Q: The target is a GNAT family acetyltransferase from Haloquadratum walsbyi: MQDTITIEHPSVGAVNEITDMWVELAADQREYESYIQPEESREAVREMIAHRIASDCVYVACVETDGQEQEQTQILGFVTYEIERGAYALSETRGIIQNLYVTPSKRGAGIGTQLLCAAEDKLHNQGATVITLETLAENTRAQEFYRQHGYDAHRVQFERTLDFTEEN

The starting nanobody, numbered sequentially like the target, is: QLQLVESGGGLVQAGGSLRLSCTASGRPNMMGWFRQGPGKEREFVALINLRRGSTYYADSVKGRFTISRDNAKNTLYLQMNSLKSEDTAVYYCAAYRADDDGSKYYQYWGKGTRVTVSS

Co-folded model of the target and the binder:
């Protein structure tokens, strides 16, 4: 019997498992010069994920072990998203993909694509005509993944390191 | 329930071509192909979003395989060109269909069609 993989909106009971995966994602991003401190962010992120679950703004990819037992369901990845809200009237309704993560042992199996497609469909059904996301400049693998999914650069963020002591 | 029936498998010489078909009994959101070679785990081959027409491929098949659809016949195709011995596998059609409110996508599988690439 083949394992069943589903893409679904999780219950609030999954908050801690998804938060753990977010911490893994944030730790991975450090090799690409992310400034985020994963463990120090954990509690704030847990609250954000709980909010996103309550508003149907998260999908998870799950595999069921032993069929019917929900507590033995294993989460393989997740995506968080939302409709953009801002102070200005825009010519487009924009959707945002904030996080997309697949556990390392399951990458290359199409799960990231399935999660992304589900989020895009949900955002489209909510009225989005444009979807945006960000990757770190050094994360060339993620950039290639999104280009293959039809994403192009739209906005570039620049930064500069300051190398002098503060003066009054 | 969504039912998937594959066809088009067979024996083909390396460098040759083969076209697989999969007919679905309903209207899934996404369809794709996976394969399982001898002694290997099932692996992703290609996926298509049926609403937008976007296609996605595993690195191992890019440039050689093309996924496509015929919506009038509710049929998915996999055109396989420049076949290699490592393409030998049972090829499975898969489909993903969302429930009415989009809260869950269910995965469905066909029974598979065997492709053997000989040298």
């Amino acid at each position: 019997m083949q394992d069943t993989i589903t893409i679904e909106h999780p219950s609030v009971g999954a908050v801690n498992e998804i938060t753990d995966m977010w911490v893994e994602l944030a730790a991975d991003q450090r090799e690409y010069e992310s400034y985020i401190q994963p463990e120090e962010s954990r509690e704030a992120v847990r609250e954000m994920i709980a909010h996103r679950i309550a508003s149907d703004c998260v999908y998870v990819a799950c595999v069921e072990t032993d069929g019917q037992e929900q507590e033995q369901t294993q989460i393989l990845g997740f995506v968080t998203y939302e409709i953009e809200r801002g102070a200005y009237a825009l010519s487009e309704t924009r959707g945002i993909i904030q996080n997309l993560y697949v556990t390392p042992s399951k990458r290359g199996a199409g799960i990231g694509t399935q999660l992304l497609c589900a989020a895009e469909d949900k955002l489209h059904n909510q009225g989005a005509t444009v979807i945006t996301l960000e990757t770190l400049a050094e994360n060339t693998r993620a950039q290639e993944f999104y280009r293959q999914h039809g994403y192009d650069a739209h906005r570039v963020q620049f930064e500069r390191t300051l190398d002098f002591t503060e003066e009054n | 329930q969504l039912q998937l029936v594959e066809s088009g498998g067979g024996l083909v010489q390396a460098g040759g071509s083969l076209r697989l078909s999969c007919t679905a009994s309903g209207r899934p959101n996404m369809m794709g192909w996976f394969r399982q070679g001898p002694g290997k785990e099932r692996e992703f081959v290609a996926l298509i979003n049926l609403r937008r027409g976007s296609t996605y491929y595993a690195d191992s098949v890019k440039g050689r395989f093309t996924i496509s659809r015929d919506n009038a016949k509710n049929t998915l195709y996999l055109q396989m060109n420049s076949l290699k011995s490592e393409d030998t596998a049972v090829y499975y059609c898969a489909a993903y269909r969302a429930d009415d409110d989009g809260s869950k996508y269910y995965q469905y599988w066909g029974k598979g069609t065997r492709v053997t690439v000989s040298s």

Where do they meet?

A: The site combines a target strand, Ile5 to Glu8, with a helical face including Thr113, Gln114, Cys117, Glu120, Asp121 and His149. The nanobody's third binding loop, CDR3, pairs backbone to backbone with the strand, while CDR1, CDR2 and nearby framework cover the helices. All structures and binding outcomes here are computed, not measured.

Q: With the start as the reference, what happens with Arg52 to Gly, Tyr56 to Ile and Asp101 to Tyr?

A: Predicted binding is about unchanged, and the reference stays. In CDR2, Gly52 gives up a salt bridge to target Glu120. Nearby Ile56 keeps target Thr113 and His149 but trades Cys117 for Gln148. In CDR3, either residue at 101 only grazes target Lys122. The contacts don't explain why losing the bridge is tolerated.

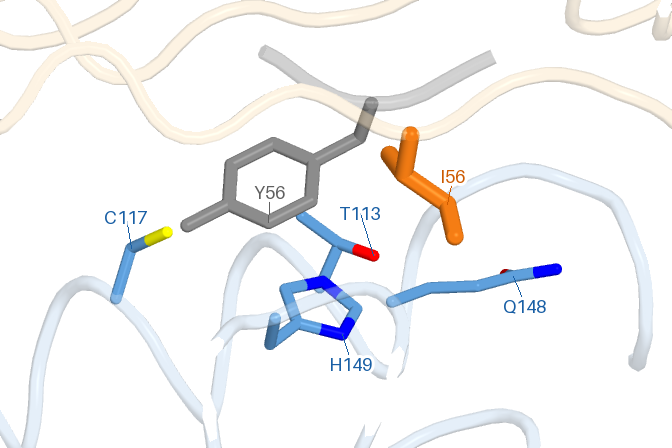
Tyr56 to Ile beside target Thr113, Cys117, Gln148 and His149, with the old side chain gray, the new one orange and target residues blue. Throughout, dashed lines are the polar contacts of just the one model drawn; a bond that most other predictions lack is treated as absent in the text.

Q: What about Tyr96 to Thr, Lys104 to Asn and Gln107 to Trp, all in CDR3?

A: This mutant is predicted to impair binding severely. In the reference, Tyr96 hydrogen-bonds to target Gln114, Lys104 lies against target Thr6 and Glu8, and Gln107 bonds to the backbone of target Ile5. The mutant cannot be placed reliably, and no single change can be blamed.

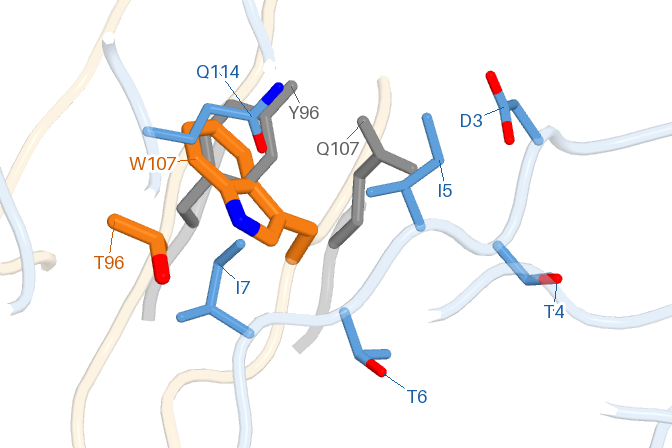
Gln107 to Trp and Tyr96 to Thr, near target Thr4, Ile5, Ile7 and Gln114.

Q: And Tyr96 to Ala, Lys104 to Tyr and Tyr105 to Gln?

A: The combination is computed to be highly unfavorable. Besides altering positions 96 and 104, it removes the Tyr105 ring that rests against target Ile7, Tyr59 and Ala118. No dependable arrangement emerges, though losing aromatic packing between strand and helix is a plausible cost.

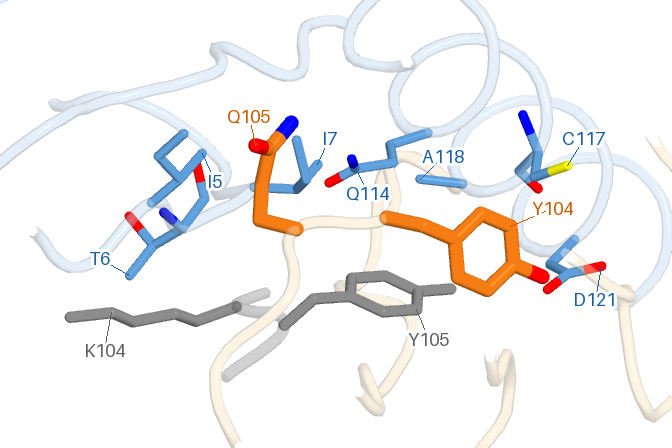
Tyr105 to Gln and Lys104 to Tyr, laid onto the reference pose near target Thr6, Ile7 and Ala118.

Q: How do Met30 to Ile, Arg51 to Ser and Asp100 to Pro fare?

A: They are roughly neutral by the score and are not kept. In CDR1, isoleucine meets target Cys117 as methionine does. Ser51 loses arginine's hydrogen bond to target Asn125 and just brushes Asp121. Binder position 100 has no lasting contact either way.

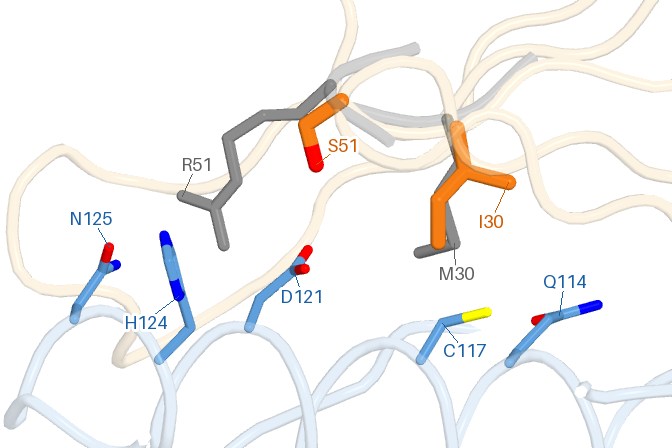
Met30 to Ile and Arg51 to Ser, with target Cys117, Asp121 and Asn125.

Q: What does Asn49 to Ser do, in CDR2?

A: It is predicted to improve binding, and this mutant becomes the reference. The shorter serine gives up a hydrogen bond to target Asp121 and only skims Cys117. Meanwhile, binder Arg51 switches from target Asn125 to His124, and binder Met30 gains target Gln114, although some other contacts lapse. A smaller residue here may let its neighbors settle better.

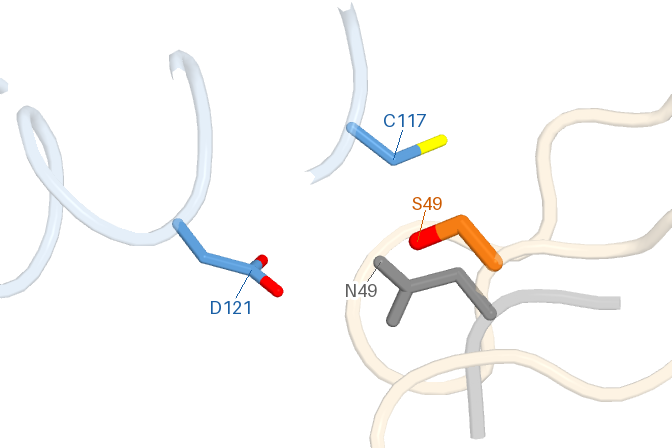
Asn49 to Ser, facing target Cys117 and Asp121.

Q: With Ser49 in place, what about Met30 to Ile alone?

A: Expected affinity hardly moves, so Met30 stays. Both side chains lie against target Gln114 and Cys117, suggesting that either hydrophobic shape serves.

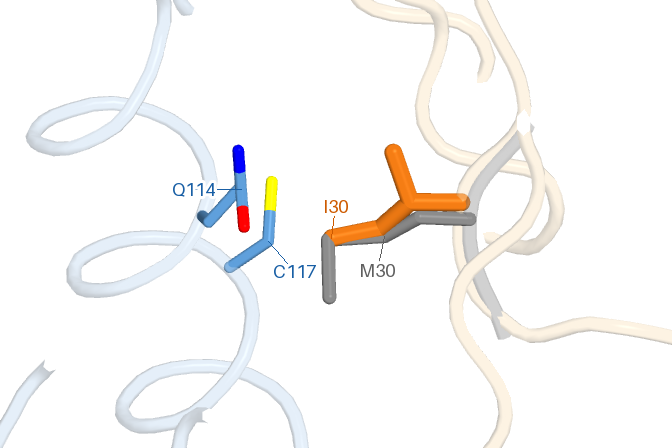
Met30 to Ile, beside target Gln114 and Cys117.

Q: What comes of Asn29 to Arg, Ser54 to His and Tyr56 to Ile?

A: The modelled interface deteriorates sharply. Arg29, in CDR1, gains a salt bridge to target Asp121, and His54, in CDR2, bonds to the backbone of target His149. Ile56, however, loses tyrosine's contacts with target Gly110 and Phe145. That may matter, but Ile56 also appears in a neutral mutant, so the cause is unclear. Added polar contacts evidently guarantee nothing.

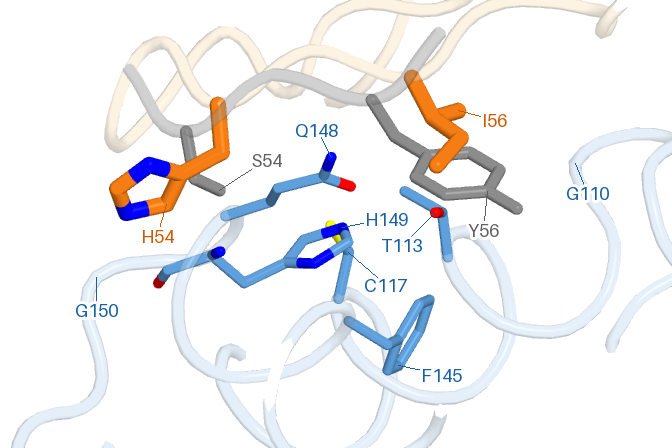
Tyr56 to Ile and Ser54 to His, with target Gly110, Thr113, Phe145 and His149.

Q: And Gly102 to Thr, Lys104 to Asn and Tyr105 to Thr?

A: These CDR3 changes are expected to reduce affinity greatly. In the reference, the Gly102 backbone bonds to target Tyr59, Lys104 forms a salt bridge with target Glu64, and Tyr105 supplements its packing with a hydrogen bond to target Asp121. The mutant has no trustworthy placement. Threonine lacks both glycine's flexibility and tyrosine's broad surface, so the loop may no longer fit the strand.

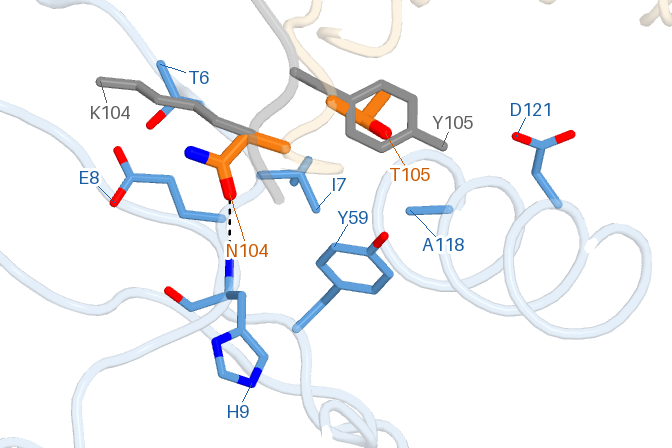
Tyr105 to Thr and Lys104 to Asn, near target Ile7, Glu8, Tyr59 and Asp121.

Q: How about Ser49 to Met, Arg51 to Ser and Gln107 to Tyr?

A: That mutant is far inferior by the score. It removes Arg51, which engages target Asp121 and His124, and adds bulk where Ser49 skims target Cys117 and Gln107 skims target Thr4 and Ile5. Crowding is possible, but the mutant's position is too uncertain to tell.

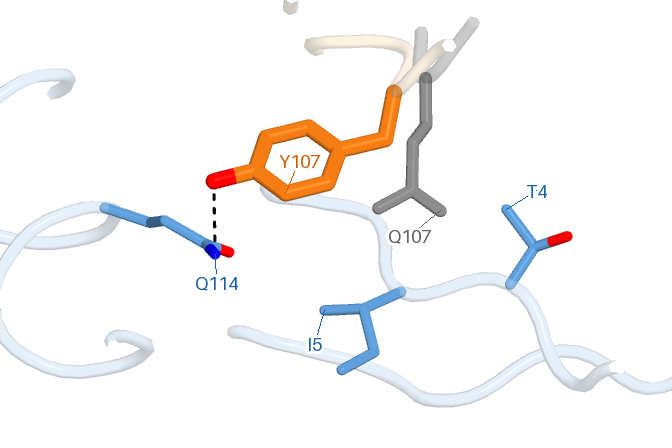
Gln107 to Tyr, with target Thr4, Ile5 and Gln114.

Q: What about Met30 to Ile, Arg51 to Ser and Tyr96 to Leu?

A: The modelled interface improves greatly, and all three join Ser49 in the new reference. Leu96 still lies against target Gln114, without tyrosine's hydrogen bond. Ile30 keeps target Cys117 but leaves Gln114, and Ser51 surrenders arginine's hold on target Asp121 and His124. The nanobody shifts, letting its Ser49 bond to target Asp121 and its Phe44 reach target Thr113. Since the other two changes appear in neutral mutants, Leu96 may enable the shift, but its effect is not isolated.

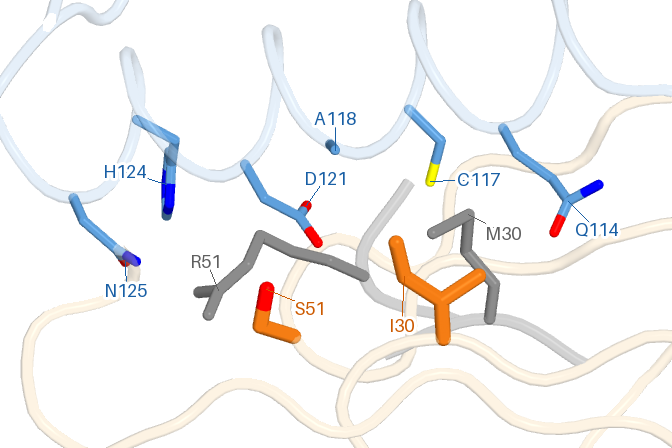
Met30 to Ile and Arg51 to Ser, with target Gln114, Cys117, Asp121 and His124.

Q: What follows from Arg52 to Asn, Tyr56 to Thr and Gly102 to Trp?

A: Together they are computed to be strongly unfavorable. In this reference, Arg52 forms salt bridges with target Glu120 and Asp121, while Tyr56 covers target Thr113, Leu116, Cys117 and His149. Both become shorter, and a bulky residue replaces the glycine bonded to target Tyr59. No convincing complex results, and the effects cannot be separated.

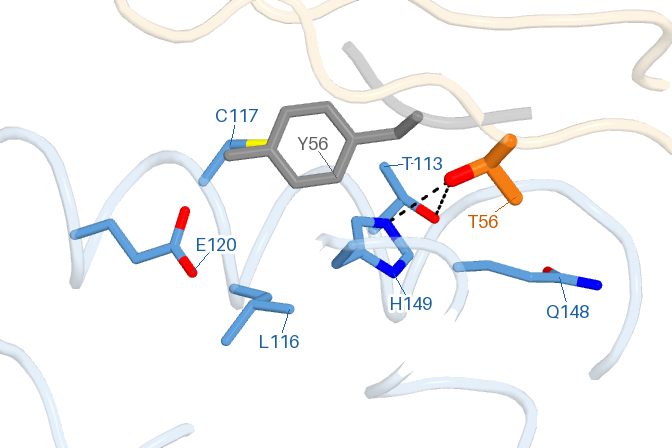
Tyr56 to Thr, among target Thr113, Leu116, Cys117, Glu120 and His149.

Q: And Asp101 to Arg by itself?

A: It is predicted to impair binding substantially. Either residue only grazes target Lys122, so direct contacts explain little. Elsewhere, binder Ser49 loses its bond to target Asp121. Reversing the charge might repel the lysine or reshape CDR3.

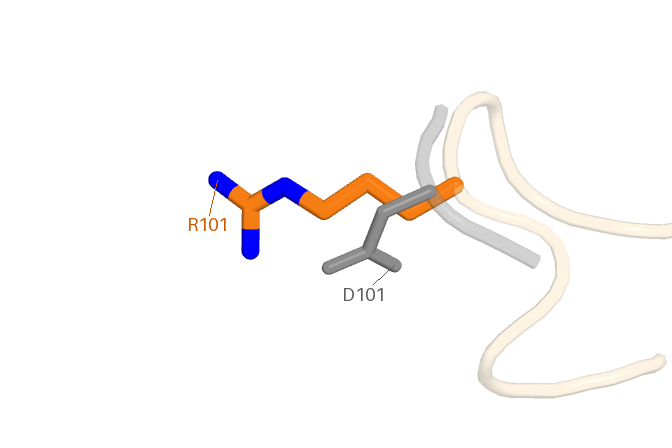
Asp101 to Arg, with no target residue close enough to be drawn.

Q: What do Leu96 to Tyr, Asp100 to Pro and Tyr106 to Arg give?

A: By the score, a much inferior mutant. Tyr96 regains its hydrogen bond to target Gln114, while binder positions 100 and 106 have no stable partner before or after. Binder Phe44 loses target Thr113 and binder Ser49 loses target Asp121, undoing gains that accompany the shift. This fits a preference for Leu96, although the other changes could disturb the loop.

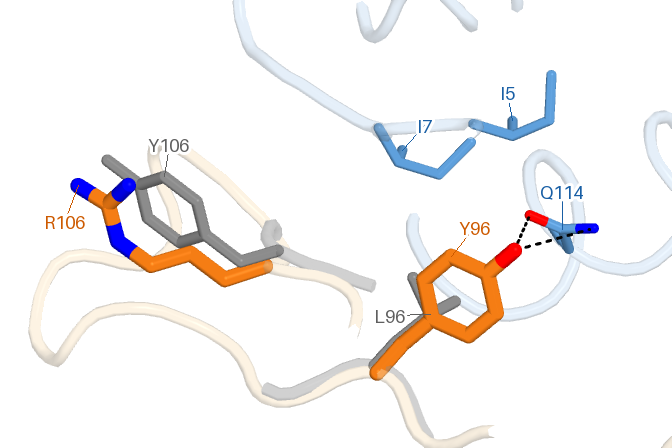
Leu96 to Tyr and Tyr106 to Arg, with target Ile5, Ile7 and Gln114.

Q: How does Arg52 to Asn fare alone?

A: It is expected to reduce affinity sharply. Arginine pairs with target Glu120 and Asp121 and leans on His124, whereas asparagine holds no persistent contact. Length and positive charge probably suit this acidic patch. The earlier tolerance of Gly52 may reflect a different setting, with Arg51 still present and Arg52 bridging only to target Glu120.

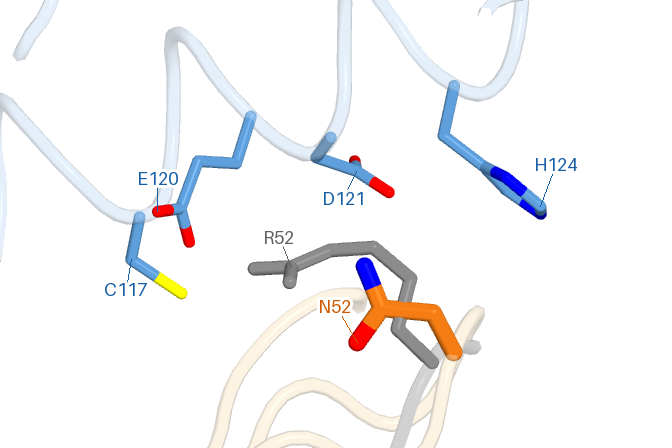
Arg52 to Asn, facing target Glu120, Asp121 and His124.

Q: And Tyr56 to Arg?

A: The modelled interface deteriorates greatly. Arginine replaces a hydrogen bond to target Glu120 with a salt bridge and keeps His149, but abandons Thr113, Leu116 and Cys117. Several framework contacts also disappear. The charge apparently cannot replace the ring's packing.

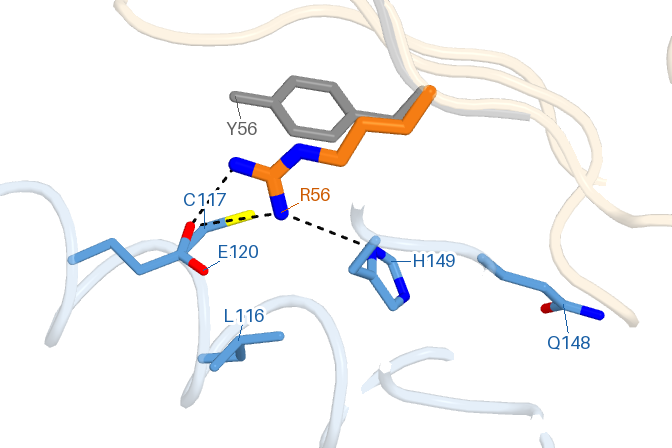
Tyr56 to Arg, with the reference laid onto the new pose near target Leu116, Cys117, Glu120 and His149.

Q: Which design is best overall?

A: The one carrying Met30 to Ile, Asn49 to Ser, Arg51 to Ser and Tyr96 to Leu, which together are predicted to improve binding greatly over the start: QLQLVESGGGLVQAGGSLRLSCTASGRPNIMGWFRQGPGKEREFVALISLSRGSTYYADSVKGRFTISRDNAKNTLYLQMNSLKSEDTAVYYCAALRADDDGSKYYQYWGKGTRVTVSS

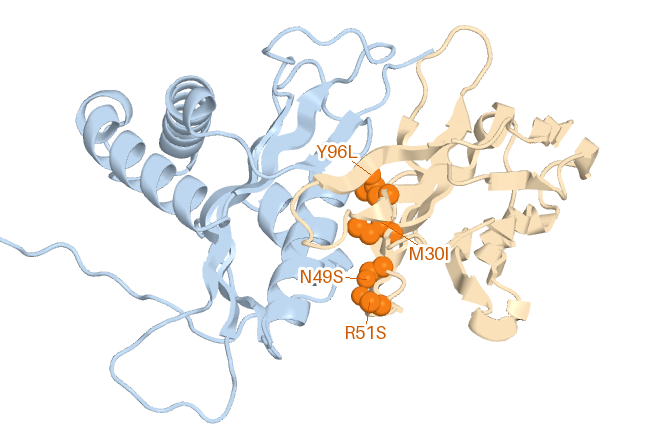
The final complex, with the target pale blue, the binder pale orange and side chains that differ from the start as orange spheres.

Q: What does this target want from a binder?

A: Along the target strand, the predictions favor backbone pairing through binder Ser103 and Tyr105, with Gly102, Lys104, Gln107 and the ring at 105 retained, though that evidence comes from combined changes. Against the helices, they favor hydrophobic packing from binder Phe44, Leu47, isoleucine or methionine at 30, and probably leucine at 96. Single changes most clearly support a small serine at 49, a long, positive arginine at 52 for target Glu120 and Asp121, and an aromatic tyrosine at 56.

They disfavor arginine at binder positions 56 and 101, shortening Arg52 in the final design, and replacing several contacting CDR3 residues at once. Overall fit appears to matter more here than an extra hydrogen bond or salt bridge.